The target is a bacterial NIPSNAP family protein: MIYEMRTYDVKPGLLAAYLKLFNDVGMPERKPYNNLVGFWFTEFGPLNQVIHIWKWDSLDQRTLLRAELMQNPKWTNNFLPLAMPMLNKMTSVILNPAQFSPLQ

The starting nanobody, numbered sequentially along its chain, is: QVQLVESGGGLVQAGGSLRLSCAASGSGFSEGAMGWYRQAPGKQRELVAAISTAGRAVYADSVKGRFTISRDNAKNTVYLQMNSLKPGDTAVYYCNLSRYYKGTEFEYWGQGTQVTVSS

This is the structural model for those sequences.
């Protein structure tokens, strides 16, 4: 397993709207992949951030399944066009589990 | 190529109402979210409200409960009903269409319509 940690800077005044949009529109389309580890938002430190971690079998699987997601009209027409304008910055980091990690 | 034309701006007293309209022409309209942005002098353009092709709306916290976005897909038109206007709502309001096609974002803007709220 590899893990992808995504960190998004949400524009001020839009964090609640982003979380609701992801819950109501984004998650139903992501749920069949069964790979969300956790989804968090910040209240201290860097404000207006969401942090979410996804598990993948490999980078090749990630590439295949994300390409499939990008052909889903509920994702590309109903989620992305509303979600992307709420964001200032997006980062992604691929993580390998350490041997002692409970998530392998 | 999509063209967006805004209308309905003007001068209104605080507490008043305005309804903005944005008509889209050209191909590809049915596949995009439409929205309203505003820019006050000396400030960055900010999202006000957006609506998907399926009719799901999102609002900035500053306008939630006062503004309502709606969409008529048959007329390729998006509306912004602005109630309980405040002087801080004074800005140029821009219509936007944003869509993804084959992994590429396409974004279109109108020329803007002025809204001025006097105290």
């Amino acid at each position: 397993m590899i893990y992808e940690m995504r960190t998004y800077d949400v524009k001020p005044g839009l964090l609640a709207a982003y979380l609701k949009l992801f819950n109501d529109v984004g998650m139903p389309e992501r749920k069949p992949y069964n790979n969300l580890v956790g989804f968090w938002f910040t209240e201290f430190g860097p404000l207006n951030q969401v942090i979410h971690i996804w598990k993948w079998d490999s980078l090749d699987q990630r590439t295949l399944l994300r390409a499939e997601l990008m052909q889903n009209p509920k994702w590309t027409n109903n989620f992305l066009p509303l979600a992307m304008p709420m964001l200032n910055k997006m980062t992604s980091v691929i993580l390998n589990p350490a041997q002692f990690s409970p998530l392998q | 190529q999509v063209q967006l034309v805004e209308s309905g701006g003007g001068l209104v007293q605080a507490g008043g109402s305005l309804r903005l309209s944005c008509a889209a022409s050209g191909s590809g309209f049915s596949e995009g979210a439409m929205g309203w942005y505003r820019q006050a002098p000396g400030k960055q353009r900010e999202l006000v409200a957006a609506i998907s092709t399926a009719g799901r709306a999102v609002y900035a916290d500053s306008v939630k409960g006062r503004f309502t976005i709606s969409r008529d897909n048959a007329k390729n038109t998006v509306y912004l009903q602005m109630n309980s206007l405040k002087p801080g709502d004074t800005a140029v309001y821009y219509c936007n269409l944003s869509r993804y096609y084959k992994g590429t974002e396409f974004e279109y803007w109108g020329q803007g319509t002025q809204v001025t709220v006097s105290s």

Every structure and outcome here reflects how a prediction sees the interface, and none has been measured at the bench.

The first variant has leucine in place of Ile51, in CDR2, and it is a poorer predicted binder than the starting design. Ile51 only grazes the target's Leu82, and the variant cannot be placed reliably on the target, so the contacts do not explain the loss. The starting design remains the template, the best design so far and the one that receives the next edit.

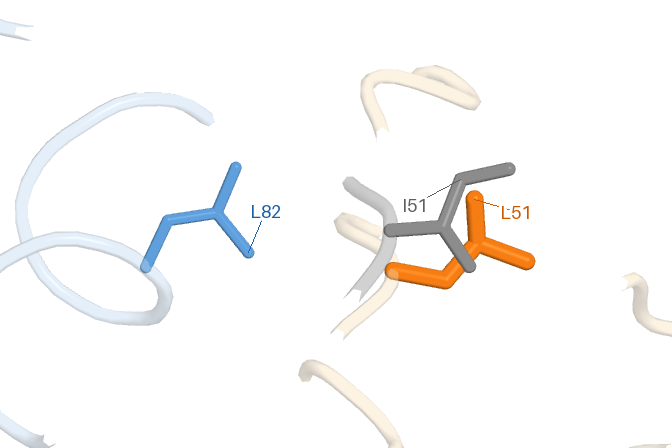
Leucine in place of Ile51 beside the target's Leu82, with the old side chain gray, the new one orange and the target blue. Here and below, any dashes link polar atoms that lie close in one sampled model; some don't hold up in repeat predictions, and the text doesn't count them.

With asparagine in place of Ser52 and leucine in place of Tyr100, predicted affinity falls. In the template, Ser52 rests against the target's Asn78 and Leu82, while Tyr100, in CDR3, lies over its Leu80, Pro81 and Met84. The variant's position is uncertain, and because two loops change at once, neither edit can take the blame alone. Both are dropped.

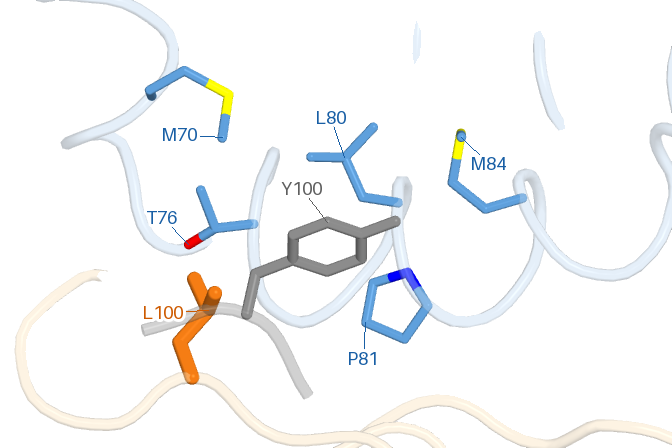
Leucine in place of Tyr100, overlaid on the template's pose, with target residues Met70, Thr76, Leu80, Pro81 and Met84.

Alanine in place of Gly103, in CDR3, is expected to reduce affinity. The glycine makes only glancing contact with the target's Met70, and no dependable arrangement emerges for the alanine. The loop may need a backbone shape that glycine adopts more easily, though that is a guess. Gly103 stays.

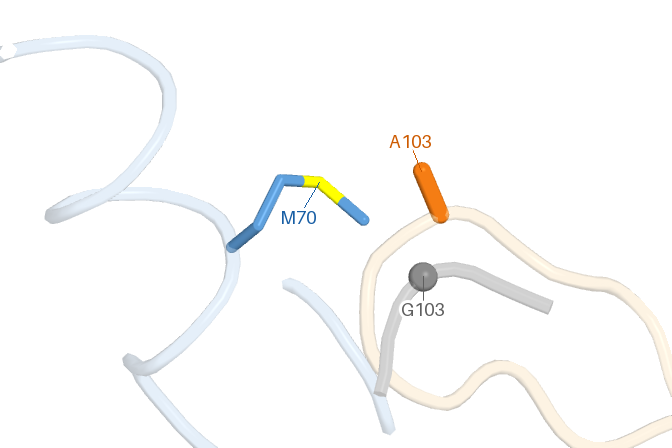
Alanine in place of Gly103, near the target's Met70.

For serine in place of Ala33, in CDR1, the predicted effect is negative. The alanine's methyl group sits against the ring of the target's Pro81. There is no trustworthy model of the serine complex, but a hydroxyl would plausibly be uncomfortable on this nonpolar surface, where it could lose water without finding a partner. The template is unchanged.

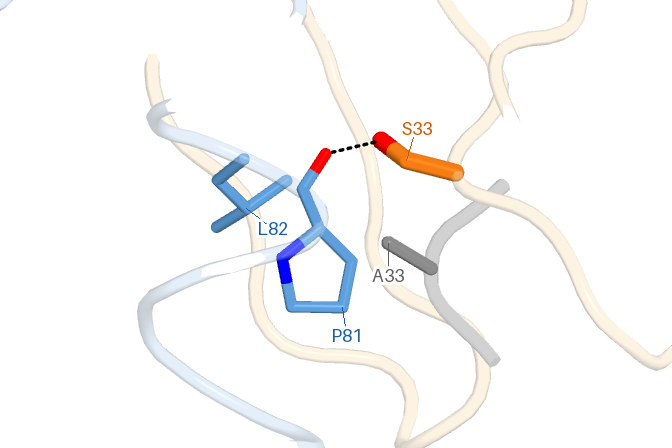
Serine in place of Ala33, with the target's Pro81 and Leu82.

Phenylalanine in place of Ser98, in CDR3, gives a far better predicted binder. The serine hardly reaches the target's Pro81, whereas the phenyl ring lies against Pro81, Met84 and Pro85. Proline rings and methionine are good partners for an aromatic face, so burial of this patch is the likely source of the gain.

The surrounding contacts adjust too. The binder's Ala33 now reaches the target's Leu82, and the hydrogen bond to the target's Asn78 passes from Thr53 to Ser52 in CDR2. The binder's Tyr100 gives up its contact with Pro81. This variant becomes the template.

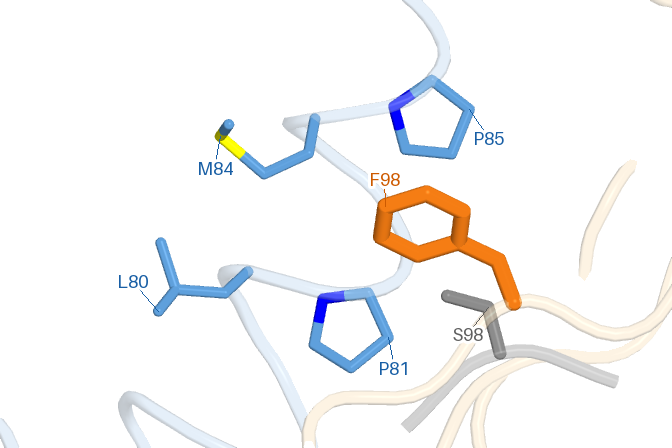
Phenylalanine in place of Ser98, with target residues Leu80, Pro81, Met84 and Pro85.

With proline in place of Ser52, predicted affinity falls sharply. In the new template, this serine hydrogen-bonds to the target's Asn78 and fits against both that residue and Leu82. Proline has no hydroxyl to make the bond and also constrains the backbone. Either could matter, but the variant is too uncertainly placed to tell, and it is set aside.

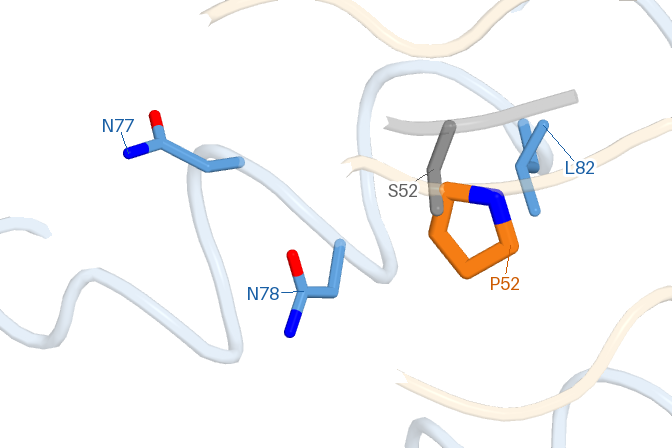
Proline in place of Ser52, with the target's Asn77, Asn78 and Leu82.

Methionine in place of Ala54, in CDR2, is expected to enhance affinity. Alanine just brushes the target's Asn78, while the longer, flexible methionine settles against Pro73, Lys74 and Asn78. It probably helps by covering nonpolar surface that alanine cannot reach, such as the proline ring and the carbon stem of the lysine. The binder's Ala33 loses its contact with the target's Leu82, but on balance the edit pays, and Met54 joins Phe98 in the template.

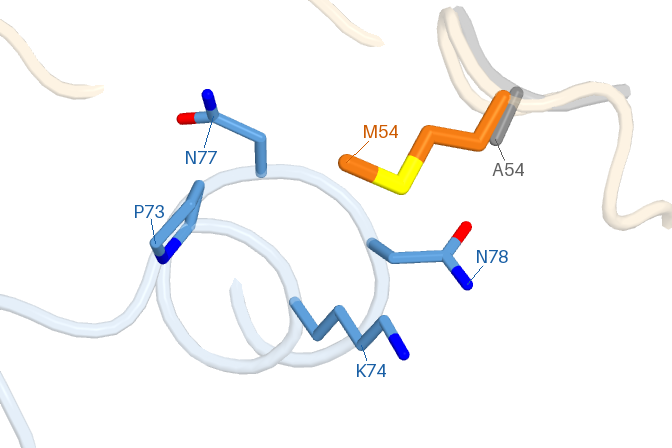
Methionine in place of Ala54, with target residues Pro73, Lys74, Asn77 and Asn78.

The variant with alanine in place of Ser52 is a much poorer predicted binder. Alanine still touches the target's Leu82, and the binder's Ala33 regains that residue, but both the hydrogen bond and the packing with the target's Asn78 disappear. Since the edit removes only a hydroxyl, it is good evidence that this small polar link matters a great deal. The template keeps its serine.

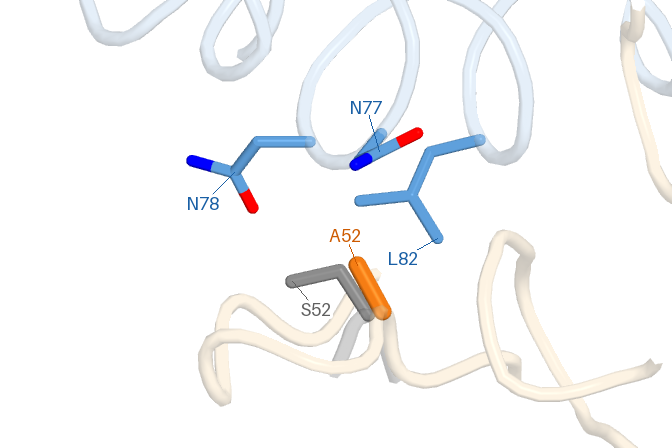
Alanine in place of Ser52, beside the target's Asn77, Asn78 and Leu82.

Isoleucine in place of Tyr100 leaves predicted affinity about where it was. Tyrosine contacts the target's Leu80 and Met84, and isoleucine keeps only Leu80. Losing Met84 seems to cost little, perhaps because the binder's Phe98 also covers it. With nothing gained, the template retains Tyr100.

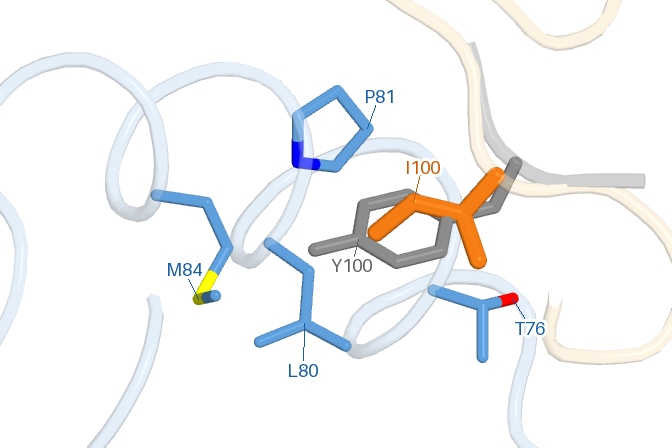
Isoleucine in place of Tyr100, with target residues Thr76, Leu80, Pro81 and Met84.

Phenylalanine in place of Ser52 has a strongly negative predicted effect, and the edit is discarded. No convincing complex results, so the explanation has to come from the template. The ring cannot reproduce serine's hydrogen bond to the target's Asn78, and it is probably too large for the space beside Asn78 and Leu82.

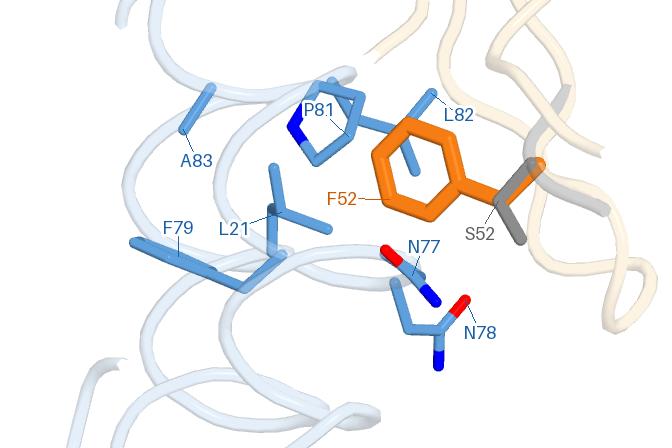
Phenylalanine in place of Ser52, overlaid on the template's pose, among target residues including Leu21, Asn78, Pro81 and Leu82.

Threonine in place of Val58, in CDR2, is expected to reduce affinity greatly. Valine nestles against the target's Leu21, Leu82 and Met86, a thoroughly hydrophobic cluster. Threonine has nearly the same shape but carries a hydroxyl where valine has a methyl. Although its own contacts cannot be read with confidence, that similarity points to polarity as the problem. Val58 is retained.

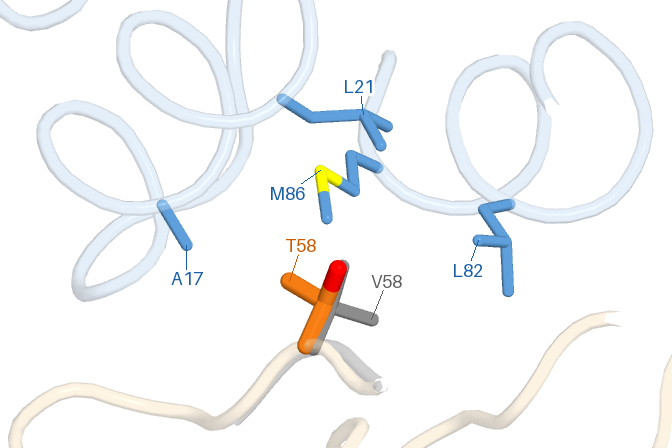
Threonine in place of Val58, superimposed on the template's pose, with the target's Ala17, Leu21, Leu82 and Met86.

For asparagine in place of Thr53, the predicted effect is essentially neutral. Either side chain only skims the target's Asn77. With the bond to the target's Asn78 now made by the binder's Ser52, position 53 appears to contribute little directly, and the template stays as it is.

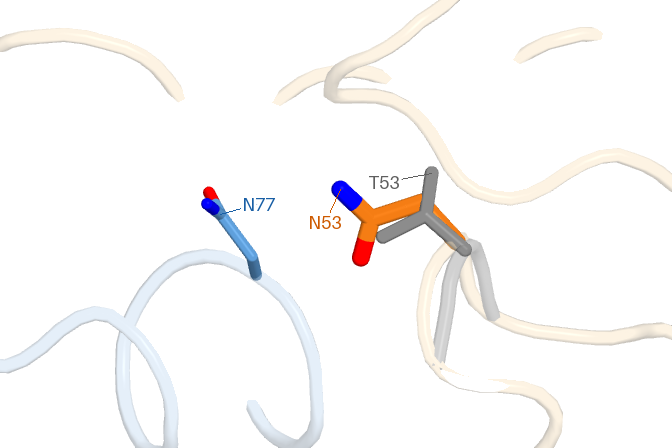
Asparagine in place of Thr53, next to the target's Asn77.

Arginine in place of Ala50, in CDR2, makes a far poorer predicted binder. The alanine lies just at the edge of contact with the target's Leu82. Where the arginine variant would sit is unclear, but a long, charged side chain is likely to be hard to accommodate so close to that leucine. The edit is not kept.

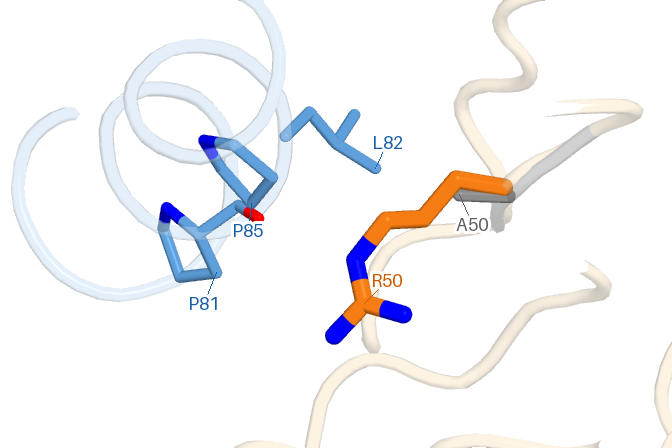
Arginine in place of Ala50, overlaid on the template's pose, with target residues Pro81, Leu82 and Pro85.

When methionine in place of Phe98 is combined with leucine in place of Tyr100, predicted affinity falls steeply. The edits remove the ring that covers the target's Pro81, Met84 and Pro85 along with the one over its Leu80 and Met84, and the binder no longer has a well-defined placement. The earlier tolerance of isoleucine at position 100 makes the loss of Phe98 the stronger suspect, but this variant does not isolate it. Neither edit goes forward.

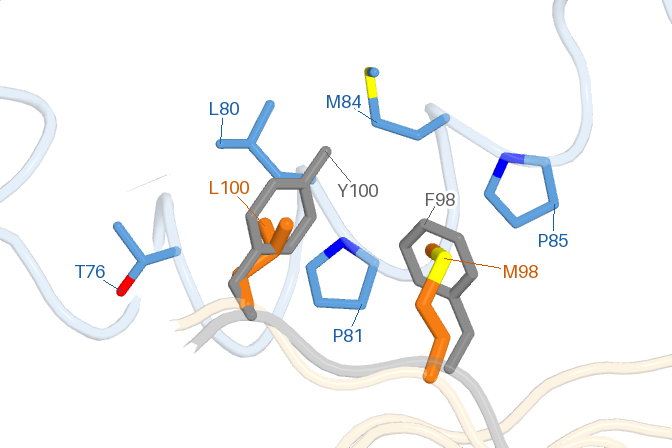
Methionine in place of Phe98 and leucine in place of Tyr100, with the target's Thr76, Leu80, Pro81, Met84 and Pro85.

With phenylalanine in place of Tyr100, the variant is about as good a predicted binder as the template. The ring stays on the target's Leu80 and trades contact with Met84 for Met70. The tyrosine hydroxyl thus looks dispensable, although removing it brings no advantage, and the template is unchanged.

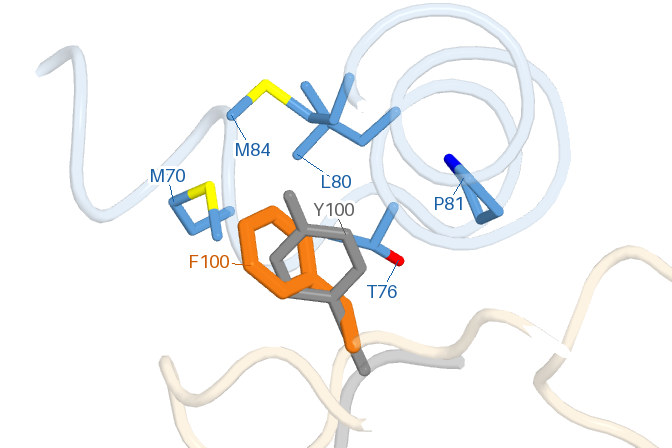
Phenylalanine in place of Tyr100, with target residues Met70, Thr76, Leu80, Pro81 and Met84.

Leucine in place of Met54, together with tyrosine in place of Phe98, is expected to reduce affinity. The shorter, branched leucine keeps the target's Asn78 but no longer reaches Pro73 or Lys74. Tyrosine covers the target's Pro81, Met84 and Pro85 as phenylalanine does. The visible loss is at position 54, yet a hydroxyl added near a nonpolar patch could carry its own cost, and the two effects cannot be separated. Met54 and Phe98 stay.

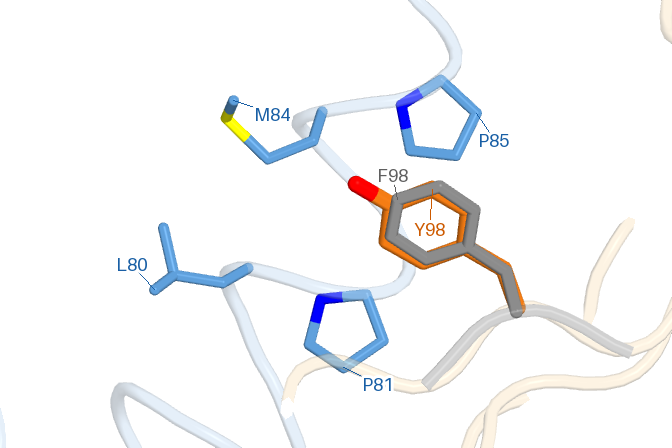
Tyrosine in place of Phe98, with the target's Leu80, Pro81, Met84 and Pro85.

With tyrosine in place of Arg56 and isoleucine in place of Tyr100, predicted affinity rises. Arg56, in CDR2, lies against the target's Asp24, Val25 and Leu82 and forms a salt bridge with Asp24, but it also brings its positive charge close to the target's Lys20. Tyrosine preserves that packing, adds the target's Leu21 and replaces the salt bridge with a hydrogen bond to Asp24, with no like charge to repel the lysine.

Ile100 again holds the target's Leu80 and lets go of Met84, while the binder's Ala33 recovers its contact with Leu82. Because isoleucine alone made little difference on this same template, the gain most likely comes from Tyr56. Both edits are carried forward.

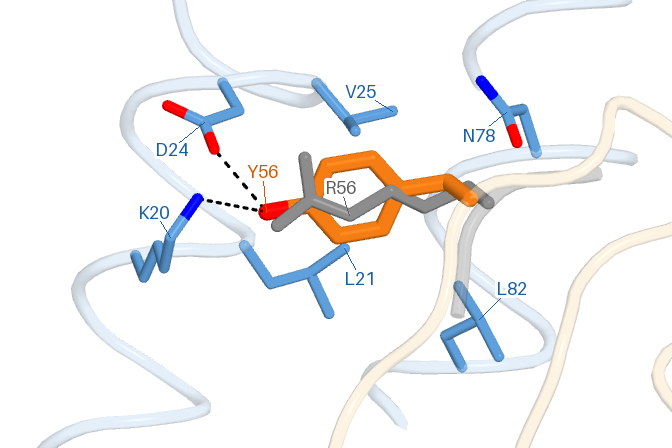
Tyrosine in place of Arg56, with target residues Lys20, Leu21, Asp24, Val25, Asn78 and Leu82.

That variant is the best design overall. It differs from the start by Met54, Tyr56, Phe98 and Ile100, and it is a far better predicted binder, with a confidently modelled interface. Its sequence is: QVQLVESGGGLVQAGGSLRLSCAASGSGFSEGAMGWYRQAPGKQRELVAAISTMGYAVYADSVKGRFTISRDNAKNTVYLQMNSLKPGDTAVYYCNLFRIYKGTEFEYWGQGTQVTVSS

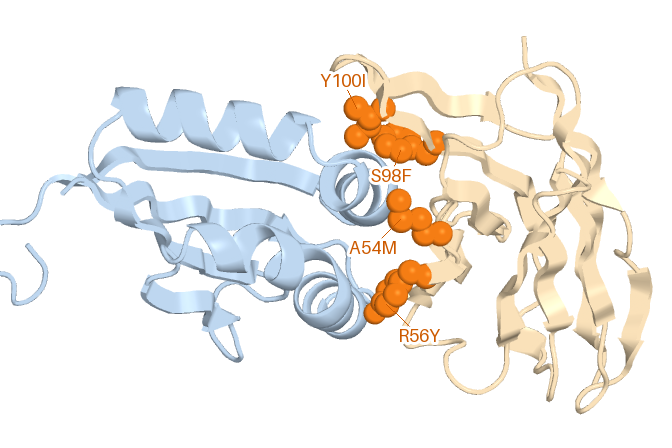
The whole final complex, with the target pale blue, the binder pale orange and the side chains that differ from the start as orange spheres.

The predictions favor a binder that covers this target's nonpolar helical surface while satisfying the polar residues beside it. In CDR3, that means phenylalanine at position 98, over the target's Pro81, Met84 and Pro85. In CDR2, it means a small hydrogen-bonding serine at 52 for the target's Asn78, and a nonpolar valine at 58 for its Leu21, Leu82 and Met86. A long, flexible methionine at 54 extends the interface to the target's Lys74, and an uncharged tyrosine at 56 serves both its Asp24 and the hydrophobic residues nearby. In the framework, Leu47 rests on the target's Leu14 and Asp61 makes a backbone hydrogen bond to its Gly13, though no edit tests either.

There is some freedom at binder position 100, where tyrosine, phenylalanine and isoleucine all reach the target's Leu80, and at 53, which accepts threonine or asparagine. The predictions argue against replacing the binder's Ser52, adding hydroxyls at the nonpolar contacts made by Ala33 and Val58, or putting a bulky, charged residue at 50. They also favor keeping its Ile51 and Gly103, where even modest edits lower predicted affinity although these residues scarcely meet the target.